# A minibinder for a LexA family transcriptional regulator

The target is a LexA family transcriptional regulator from a Deltaproteobacteria bacterium, and the sequence used may be one domain of the protein.

Target sequence: MEAMNSTERKEICNRVKQIRIKHFGDAHGSQKDMAKAMGIPYTTYRGYEEDRVNIKFIKSIAEHFNEDAYWIIYGEPGRGLVEDKLGDAVMVDPKMGPLQSGRYRFIQLMDDSMEPNIKPGTWVALEPVDKEENLIGKLIGIWSSEGKLTIRRASLQGKSLLATTDNPKYSAMVIKLSKTDIVGKVVWQFSVV

Starting minibinder: MKRYRIVVQARENFSEEEAKEAVVEFLKLLPEDKESALVTITFRDKETGETFTEEYEVKKVKE

Predicted complex (target, then binder):
């Protein structure tokens, strides 16, 4: 199976198109207006609405238009199933993807970066955060620089919001956060045992 | 056919009703090959501030 199939790419591109329509309308020339606003060539932008997924661009339009980058990439939540080649069904979605259910967004942490507080394999439920909400000391879902979803602890250094790990093994992995890096705050943890 | 066994921890203060709602929304993500979940949940009641550990069995609606 390919990493991202053509249906998934088309859905992401369509959500980029929806952002354009929301902010510029669907009139002739609106794609050029969007491209100009984002400082990229028209033909490059047109590709992002048709068949090309670029995570850095998606984050940039989310930041520029105050839109949700998570929604652009993952959309509505879906139910996932990972089939073990040895025959057992695994109850997790192998994508760290768009698992919206009710008011929550769910992701699964697969590494040990947040031990002892969050073990590998734990699911978390995220709620969106208000721009004014104080996140200091809270667990948050974030975009890594590599475009993957993960969980970190928010802290403050001067005026900068930082993403830190709870596992001392990773103490050097500190990330300065922008507003569009934050997916939500962790409000629930679920372990399937 | 076995049921799911789920351990749940709240990171905010919630009512018992909110806790049950969160469990139901999580269960919608799991494969449909089981009829129920045995849930052990730890939460802090938002009115009293006390931490409780409770055990629930949650069954899917047939329809």
């Amino acid at each position: 199976m390919e990493a991202m199939n053509s249906t998934e790419r088309k859905e992401i591109c369509n959500r980029v198109k929806q952002i354009r329509i929301k902010h510029f309308g669907d009139a002739h020339g609106s794609q050029k207006d969007m491209a100009k606003a984002m400082g990229i060539p028209y033909t490059t932008y047109r590709g992002y609405e048709e068949d090309r997924v670029n995570i850095k661009f998606i984050k940039s339009i989310a930041e520029h238009f105050n839109e949700d980058a998570y929604w652009i990439i993952y959309g509505e939540p879906g139910r996932g199933l990972v089939e073990d080649k040895l025959g057992d069904a695994v109850m997790v979605d192998p994508k760290m993807g768009p698992l919206q259910s009710g008011r929550y967004r769910f992701i699964q942490l697969m590494d040990d970066s947040m031990e002892p507080n969050i073990k590998p394999g734990t699911w978390v439920a995220l709620e969106p955060v208000d721009k004014e909400e104080n996140l200091i000391g809270k667990l948050i879902g974030i975009w890594s620089s590599e475009g993957k979803l993960t969980i970190r602890r928010a802290s403050l250094q001067g005026k900068s919001l930082l993403a830190t790990t709870d596992n001392p093994k990773y103490s050097a992995m500190v990330i300065k956060l922008s507003k569009t890096d934050i997916v939500g705050k962790v409000v629930w943890q679920f372990s399937v045992v | 056919m076995k049921r799911y066994r789920i351990v749940v921890q709240a990171r905010e203060n919630f009512s018992e009703e909110e806790a049950k709602e969160a469990v139901v929304e999580f269960l919608k993500l799991l494969p449909e090959d089981k009829e129920s979940a045995l849930v052990t949940i730890t939460f802090r009641d938002k009115e009293t501030g006390e931490t409780f550990t409770e055990e629930y069995e949650v069954k899917k609606v047939k329809e």

The site centres on the target's last strand, from K185 to V192, and the terminal V193. Beside it lie the aromatic F106 and W123, a loop carrying G102, R103 and Y104, and the charged K138. The starting binder pairs its first strand with the target's last through backbone hydrogen bonds and lays its helix over the neighbouring side chains. The binder has 63 residues, so any higher number below belongs to the target.

All structures and binding changes here are computed predictions, not measurements. Each variant is made from the baseline, the best design so far, and compared with it.

## 1. L30→I

Grafting L30→I onto the starting design loosens its predicted grip on the target. L30, in a loop just past the binder's helix, grazes target V192, whereas isoleucine keeps no consistent contact. New packing of binder Y4 on V192 and R5 on V193 does not compensate. Branching close to the backbone may suit this loop poorly. The baseline keeps L30.

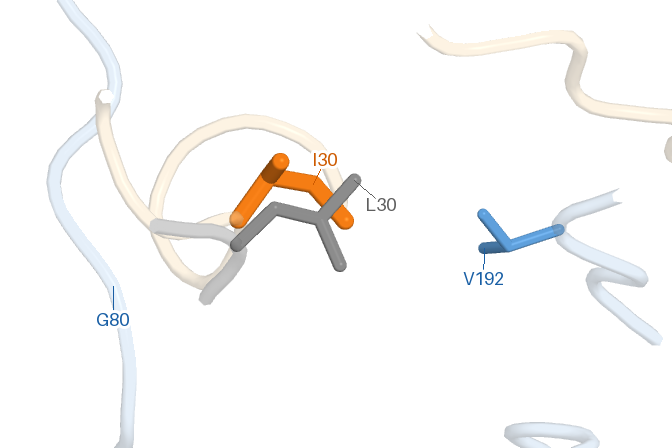
L30→I near target G80 and V192, with the old binder laid onto the new pose and the old side chain gray, the new one orange and target residues blue. Here and below, any dashes link polar atoms that lie close in one sampled model; the text counts only contacts that most of the models share.

## 2. L30→V

When L30→V is modeled, the complex is strongly destabilized. The binder shifts, and valine brushes target A89 instead of V192. Binder I6 gains packing on F190, but I41 leaves W188 and E12 approaches the like-charged E133. Valine shares isoleucine's branching and is shorter, so leucine's shape may help set the pose. L30 stays.

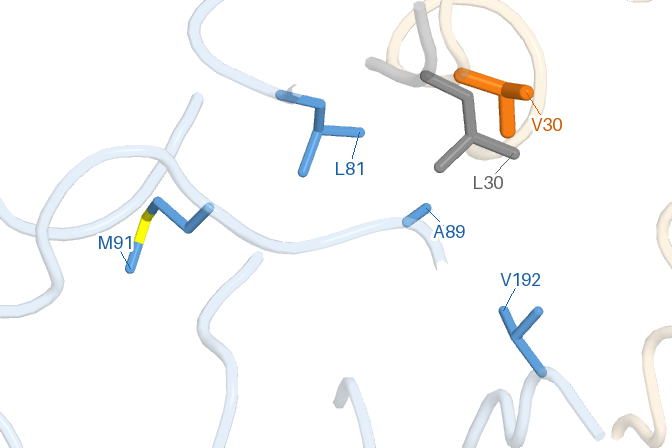
L30→V with target L81, A89, M91 and V192.

## 3. Y4→L, V23→I and K60→R

With Y4→L, V23→I and K60→R in place, the binder is predicted to bind about as well as before. Positions 4 and 23 still only skim V192 and F190, respectively, and R60 gains a faint contact with V90. The pose moves, giving binder E21 a salt bridge to R103 while L29 loses L99. These changes may cancel, and none of the mutations is kept.

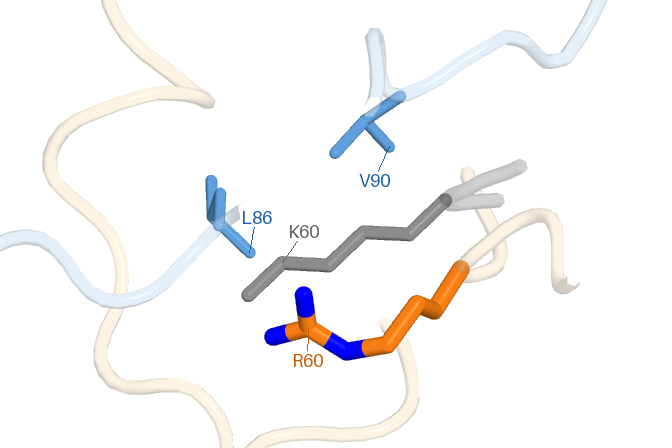
K60→R near target L86 and V90, with the old binder laid onto the new pose.

## 4. V61→E

The prediction for V61→E is improved binding. Neither valine nor glutamate makes a lasting target contact from this loop at the binder's tail, so the contacts do not explain the gain. A charged side chain may simply suit a position outside the interface. E61 joins the baseline.

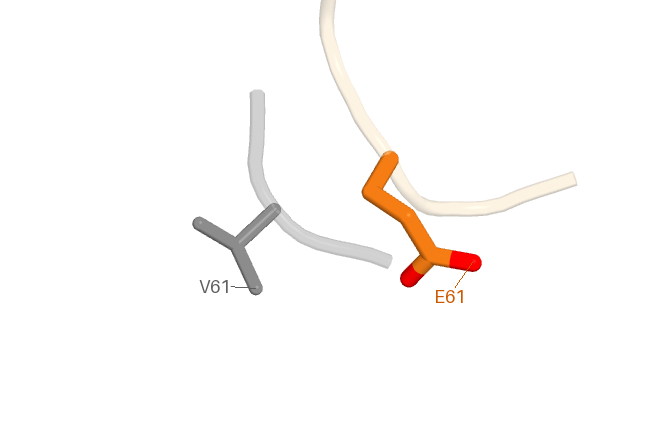
V61→E, with the old binder laid onto the new pose and no target residue close enough to draw.

## 5. A10→S, R11→L and K28→N

With A10→S, R11→L and K28→N, the modeled interaction is favoured. Serine rests on W188 as alanine did. In the following loop, L11 retains arginine's packing on V186 and V187 and its backbone hydrogen bond to V187. It gives up L139 and a hydrogen bond to Q189, but also removes a positive charge near target R153. On the helix, N28 loses lysine's light contact with S101, and binder E25 lets go of S101 too.

Relief of charge repulsion beside a hydrophobic patch is a plausible explanation, though no mutation is isolated. All three enter the baseline.

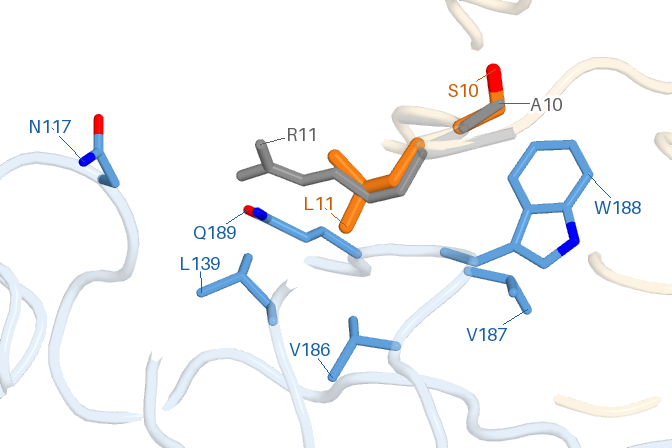
R11→L and A10→S with target N117, L139 and V186 to Q189.

## 6. K59→R

Were the binder to take on K59→R, no real change in binding would be expected. The mutation preserves the positive charge on the binder's third strand, and neither side chain settles against the target. The baseline keeps K59.

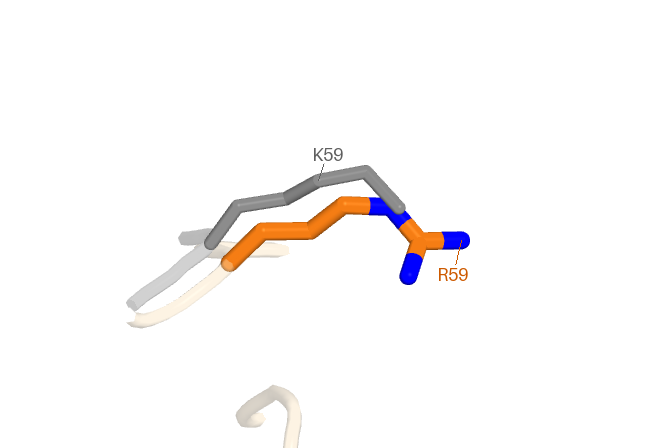
K59→R, with no target residue close enough to draw.

## 7. R5→I, I6→V and K59→R

Adding R5→I, I6→V and K59→R leaves the predicted grip essentially unchanged. On the first strand, I5 keeps the backbone hydrogen bond to V193 and adds packing against it. The smaller V6 loses a slight contact with F190 but still grazes S191, and R59 stays clear of the target. The baseline is unchanged.

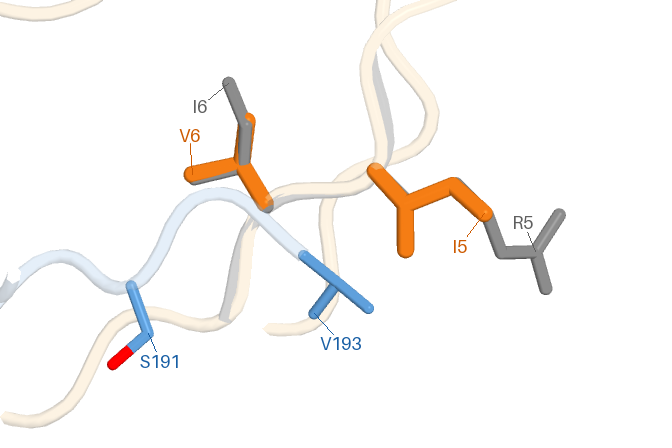
R5→I and I6→V beside target S191 and V193, with the old binder laid onto the new pose.

## 8. R5→I

When R5→I is modeled alone, the complex is about as stable as the baseline. Isoleucine again packs on V193 and preserves the backbone bond, while binder L29 trades W123 for L99. Position 5 seems to contribute mainly through strand pairing, which either side chain allows. R5 stays.

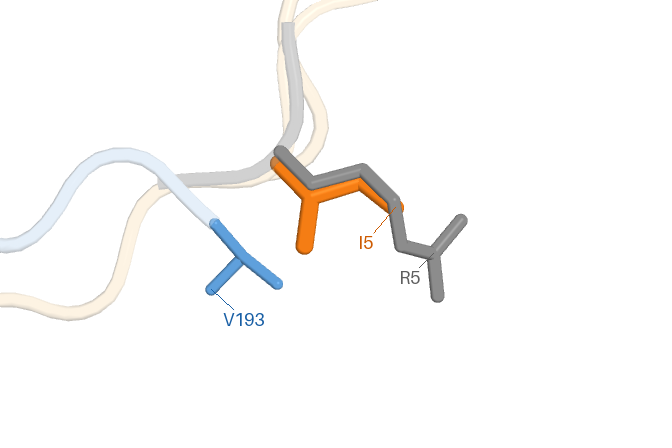
R5→I beside target V193.

## 9. V24→I, E57→K and K59→R

With V24→I, E57→K and K59→R in place, the binder is predicted to bind less well. I24 just reaches V92 from the helix, and positions 57 and 59 remain off the interface. The pose shifts and binder L29 loses W123, although variant 8 tolerates that loss. Since K59→R alone is neutral, the added bulk at 24 or the charge reversal at 57 is the likelier cause. None is kept.

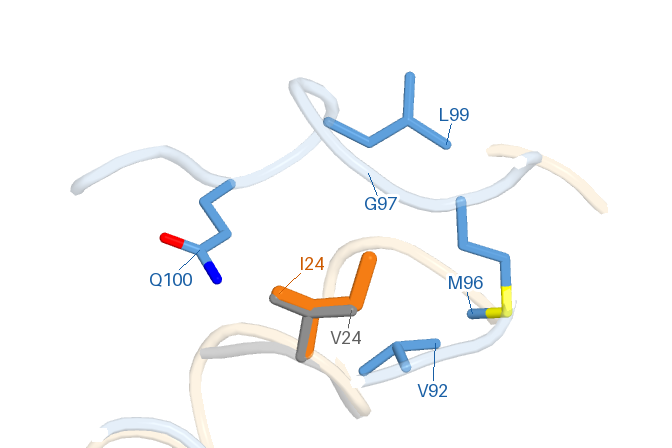
V24→I near target V92, M96, G97, L99 and Q100, with the old binder laid onto the new pose.

## 10. V8→I

The prediction for V8→I is impaired binding. Both side chains reach from the paired strand to W188 and F190, so the contacts show no obvious cause. The space against these rings may be too snug for an extra carbon. V8 stays.

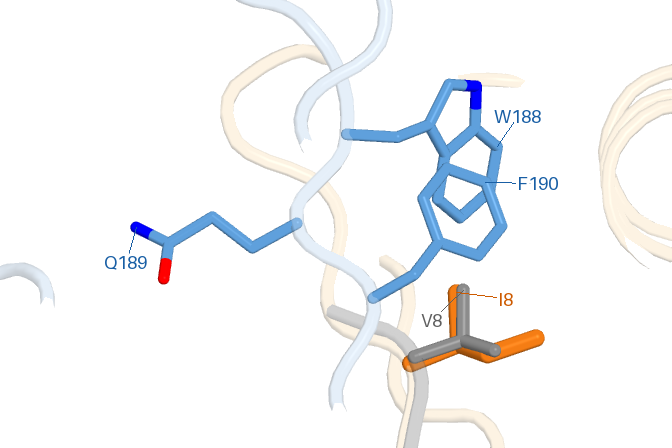
V8→I with target W188, Q189 and F190.

## 11. Y4→K, E12→R and F14→Y

With Y4→K, E12→R and F14→Y, the modeled interaction is strongly disfavoured. Reversing the charge at loop position 12 replaces the K138 salt bridge with one to E127 and puts arginine near target R103. Y14 keeps W188 but loses V187, and binder I41 and F43 both leave W188. K4 packs on V192, and the first strand gains contacts with F190 and V193. Charge mismatch and poorer cover of W188 probably outweigh these gains, but the mutations cannot be separated. The baseline stands.

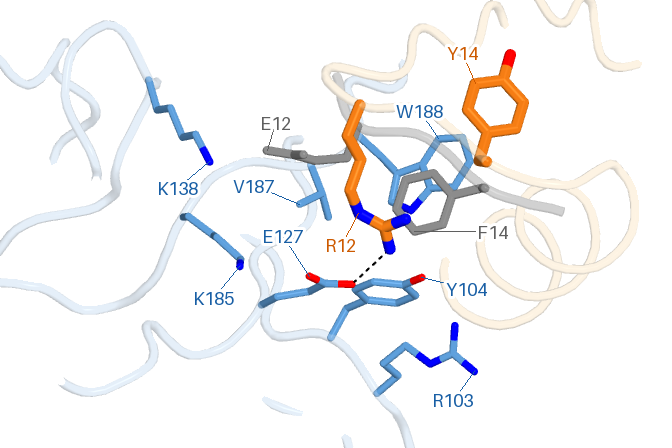
E12→R and F14→Y with target R103, E127, K138, V187 and W188.

## 12. R5→L, V7→L and F26→T

Were the binder to take on R5→L, V7→L and F26→T, a large loss of binding would be expected. Both leucines keep their backbone hydrogen bonds and pack on V193. F26 reaches from the helix to F106, W123, F190 and V192, whereas threonine holds only F190. The pose shifts, and binder A22 loses Y104 while gaining F190. Emptying this hydrophobic pocket is the likeliest cause, though F26→T is not tested alone. All three are dropped.

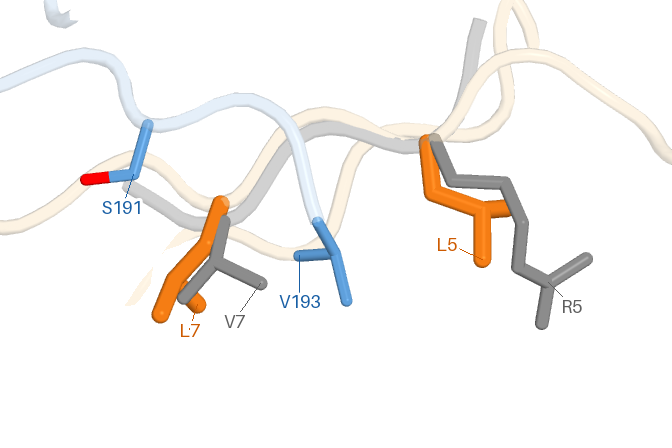
V7→L and R5→L beside target S191 and V193, with the old binder laid onto the new pose.

## 13. E25→A

Grafting E25→A onto the baseline leaves its predicted grip much the same. Glutamate packs on G102, R103 and F106 and hydrogen-bonds to the backbone of R103 and Y104. Alanine keeps F106, packs on S101 and bonds to it through its own backbone. Binder L29 exchanges W123 for L99 and S101. The target's loop appears to accept either arrangement. E25 stays.

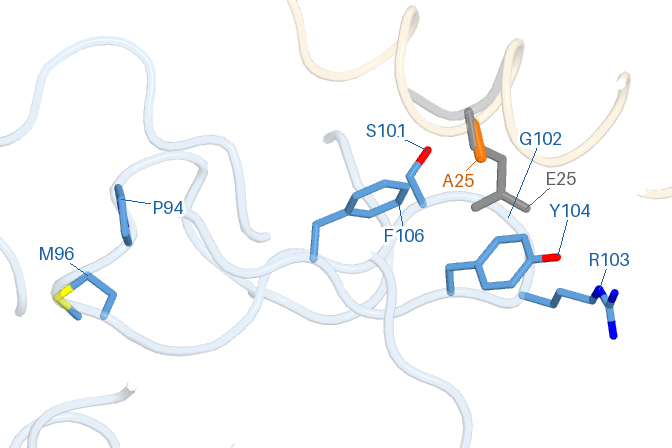
E25→A with target S101 to Y104 and F106.

## 14. Q9→K, S10→G and E25→A

When Q9→K, S10→G and E25→A are modeled together, the complex is largely unaffected. K9 preserves the backbone bond to Q189, and A25 again sits against S101 and F106. G10 only brushes V187 and W188, while binder L11 gains packing on Q189. The side chains at 9 and 10 therefore seem to have some latitude. The baseline is retained.

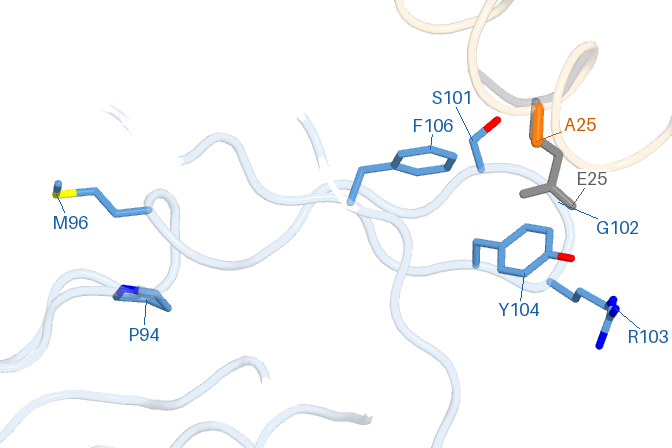
E25→A in this combination, with target S101 to Y104 and F106.

## 15. M1→L, F26→Y and F43→V

With M1→L, F26→Y and F43→V in place, the binder is predicted to bind far less well. L1 loses methionine's marginal contact with V193. Y26 keeps the aromatic neighbours but loses V192, and its hydroxyl may be unwelcome in so nonpolar a pocket. On the second strand, V43 falls short of W188, which F43 covers, and I41 loses it too. Either aromatic mutation could account for the drop. None is kept.

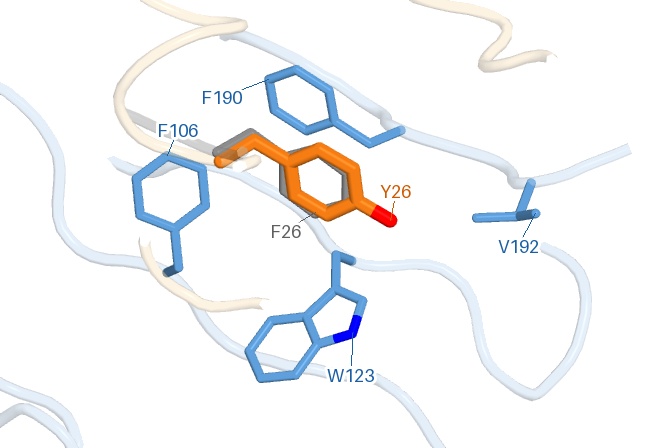
F26→Y with target F106, W123, F190 and V192.

## 16. E18→A, N28→F and F43→A

The prediction for E18→A, N28→F and F43→A is severely impaired binding. A18 gives up the helix's salt bridge to R103 and merely grazes W188, while F28, like asparagine, finds no stable partner. A43 hardly reaches W188, and binder I41 again loses it. The parallel with variant 15 points to F43, although the lost salt bridge may contribute. The baseline stands.

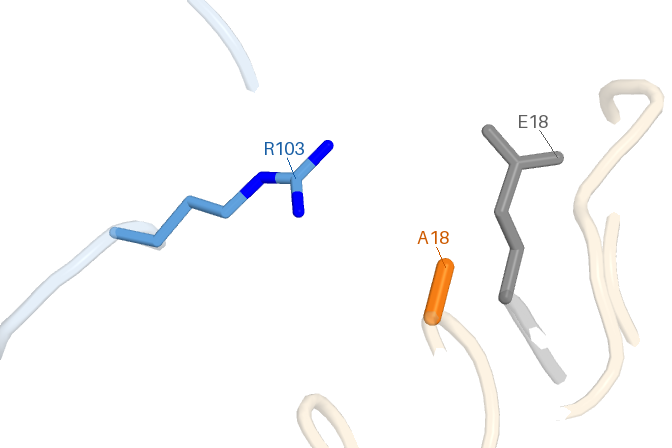
E18→A beside target R103.

## 17. L29→P

With L29→P, the modeled interaction is disfavoured. Leucine packs on F106 and W123 from the end of the helix, whereas proline only brushes G97 and P98. Proline also lacks a backbone amide hydrogen, so it may distort the helix as well as uncover the rings. L29 stays.

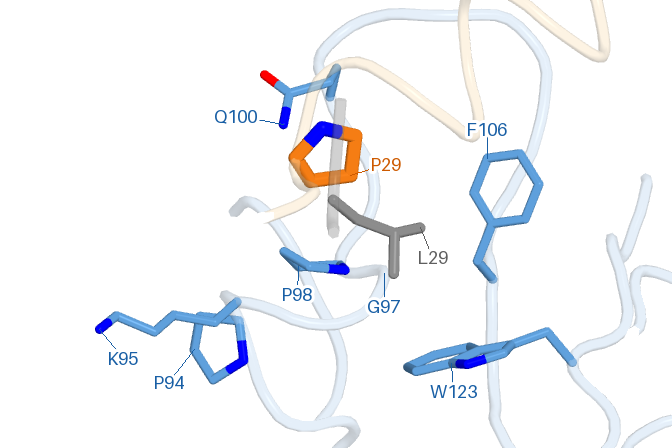
L29→P with target G97, P98, F106 and W123.

## The resulting design

The best design is variant 5, carrying A10→S, R11→L, K28→N and V61→E. It is predicted to bind far better than the start, and its interface is modeled with confidence.

Final sequence: MKRYRIVVQSLENFSEEEAKEAVVEFLNLLPEDKESALVTITFRDKETGETFTEEYEVKKEKE

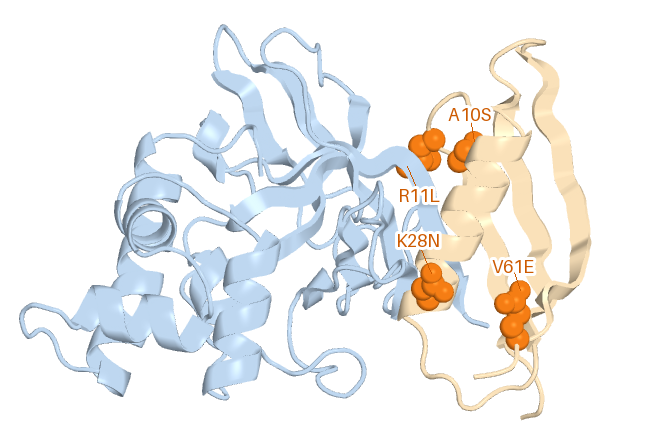
The whole final complex, with the target pale blue, the binder pale orange and side chains that differ from the start as orange spheres.

## What the target wants

The predictions favor a binder strand that pairs with the target's last strand, joining binder positions 5, 7, 9 and 11 to V193, S191, Q189 and V187. Side chains at 5 and 9 can vary, while 8 does better as valine than isoleucine. Leucine at 11 and glutamate at 61 both come from improved variants, though only the latter is tested alone.

They also favor hydrophobic cover for the target's aromatic residues. Binder V8, F14, A19, A22, I41 and F43 surround W188. F26 fills the pocket between F106, W123, F190 and V192, with L29 alongside. At the edges, acidic E12 and E18 complement target K138 and R103, while position 25 accepts glutamate or alanine.

The predictions argue against isoleucine or valine at 30 and proline at 29. On the less direct evidence of combined mutations, they also argue against replacing F26, shrinking F43 or making position 12 positive. Extra packing on V192 and V193 brings no predicted gain in these variants, and preserving the cover on W188 appears to matter more.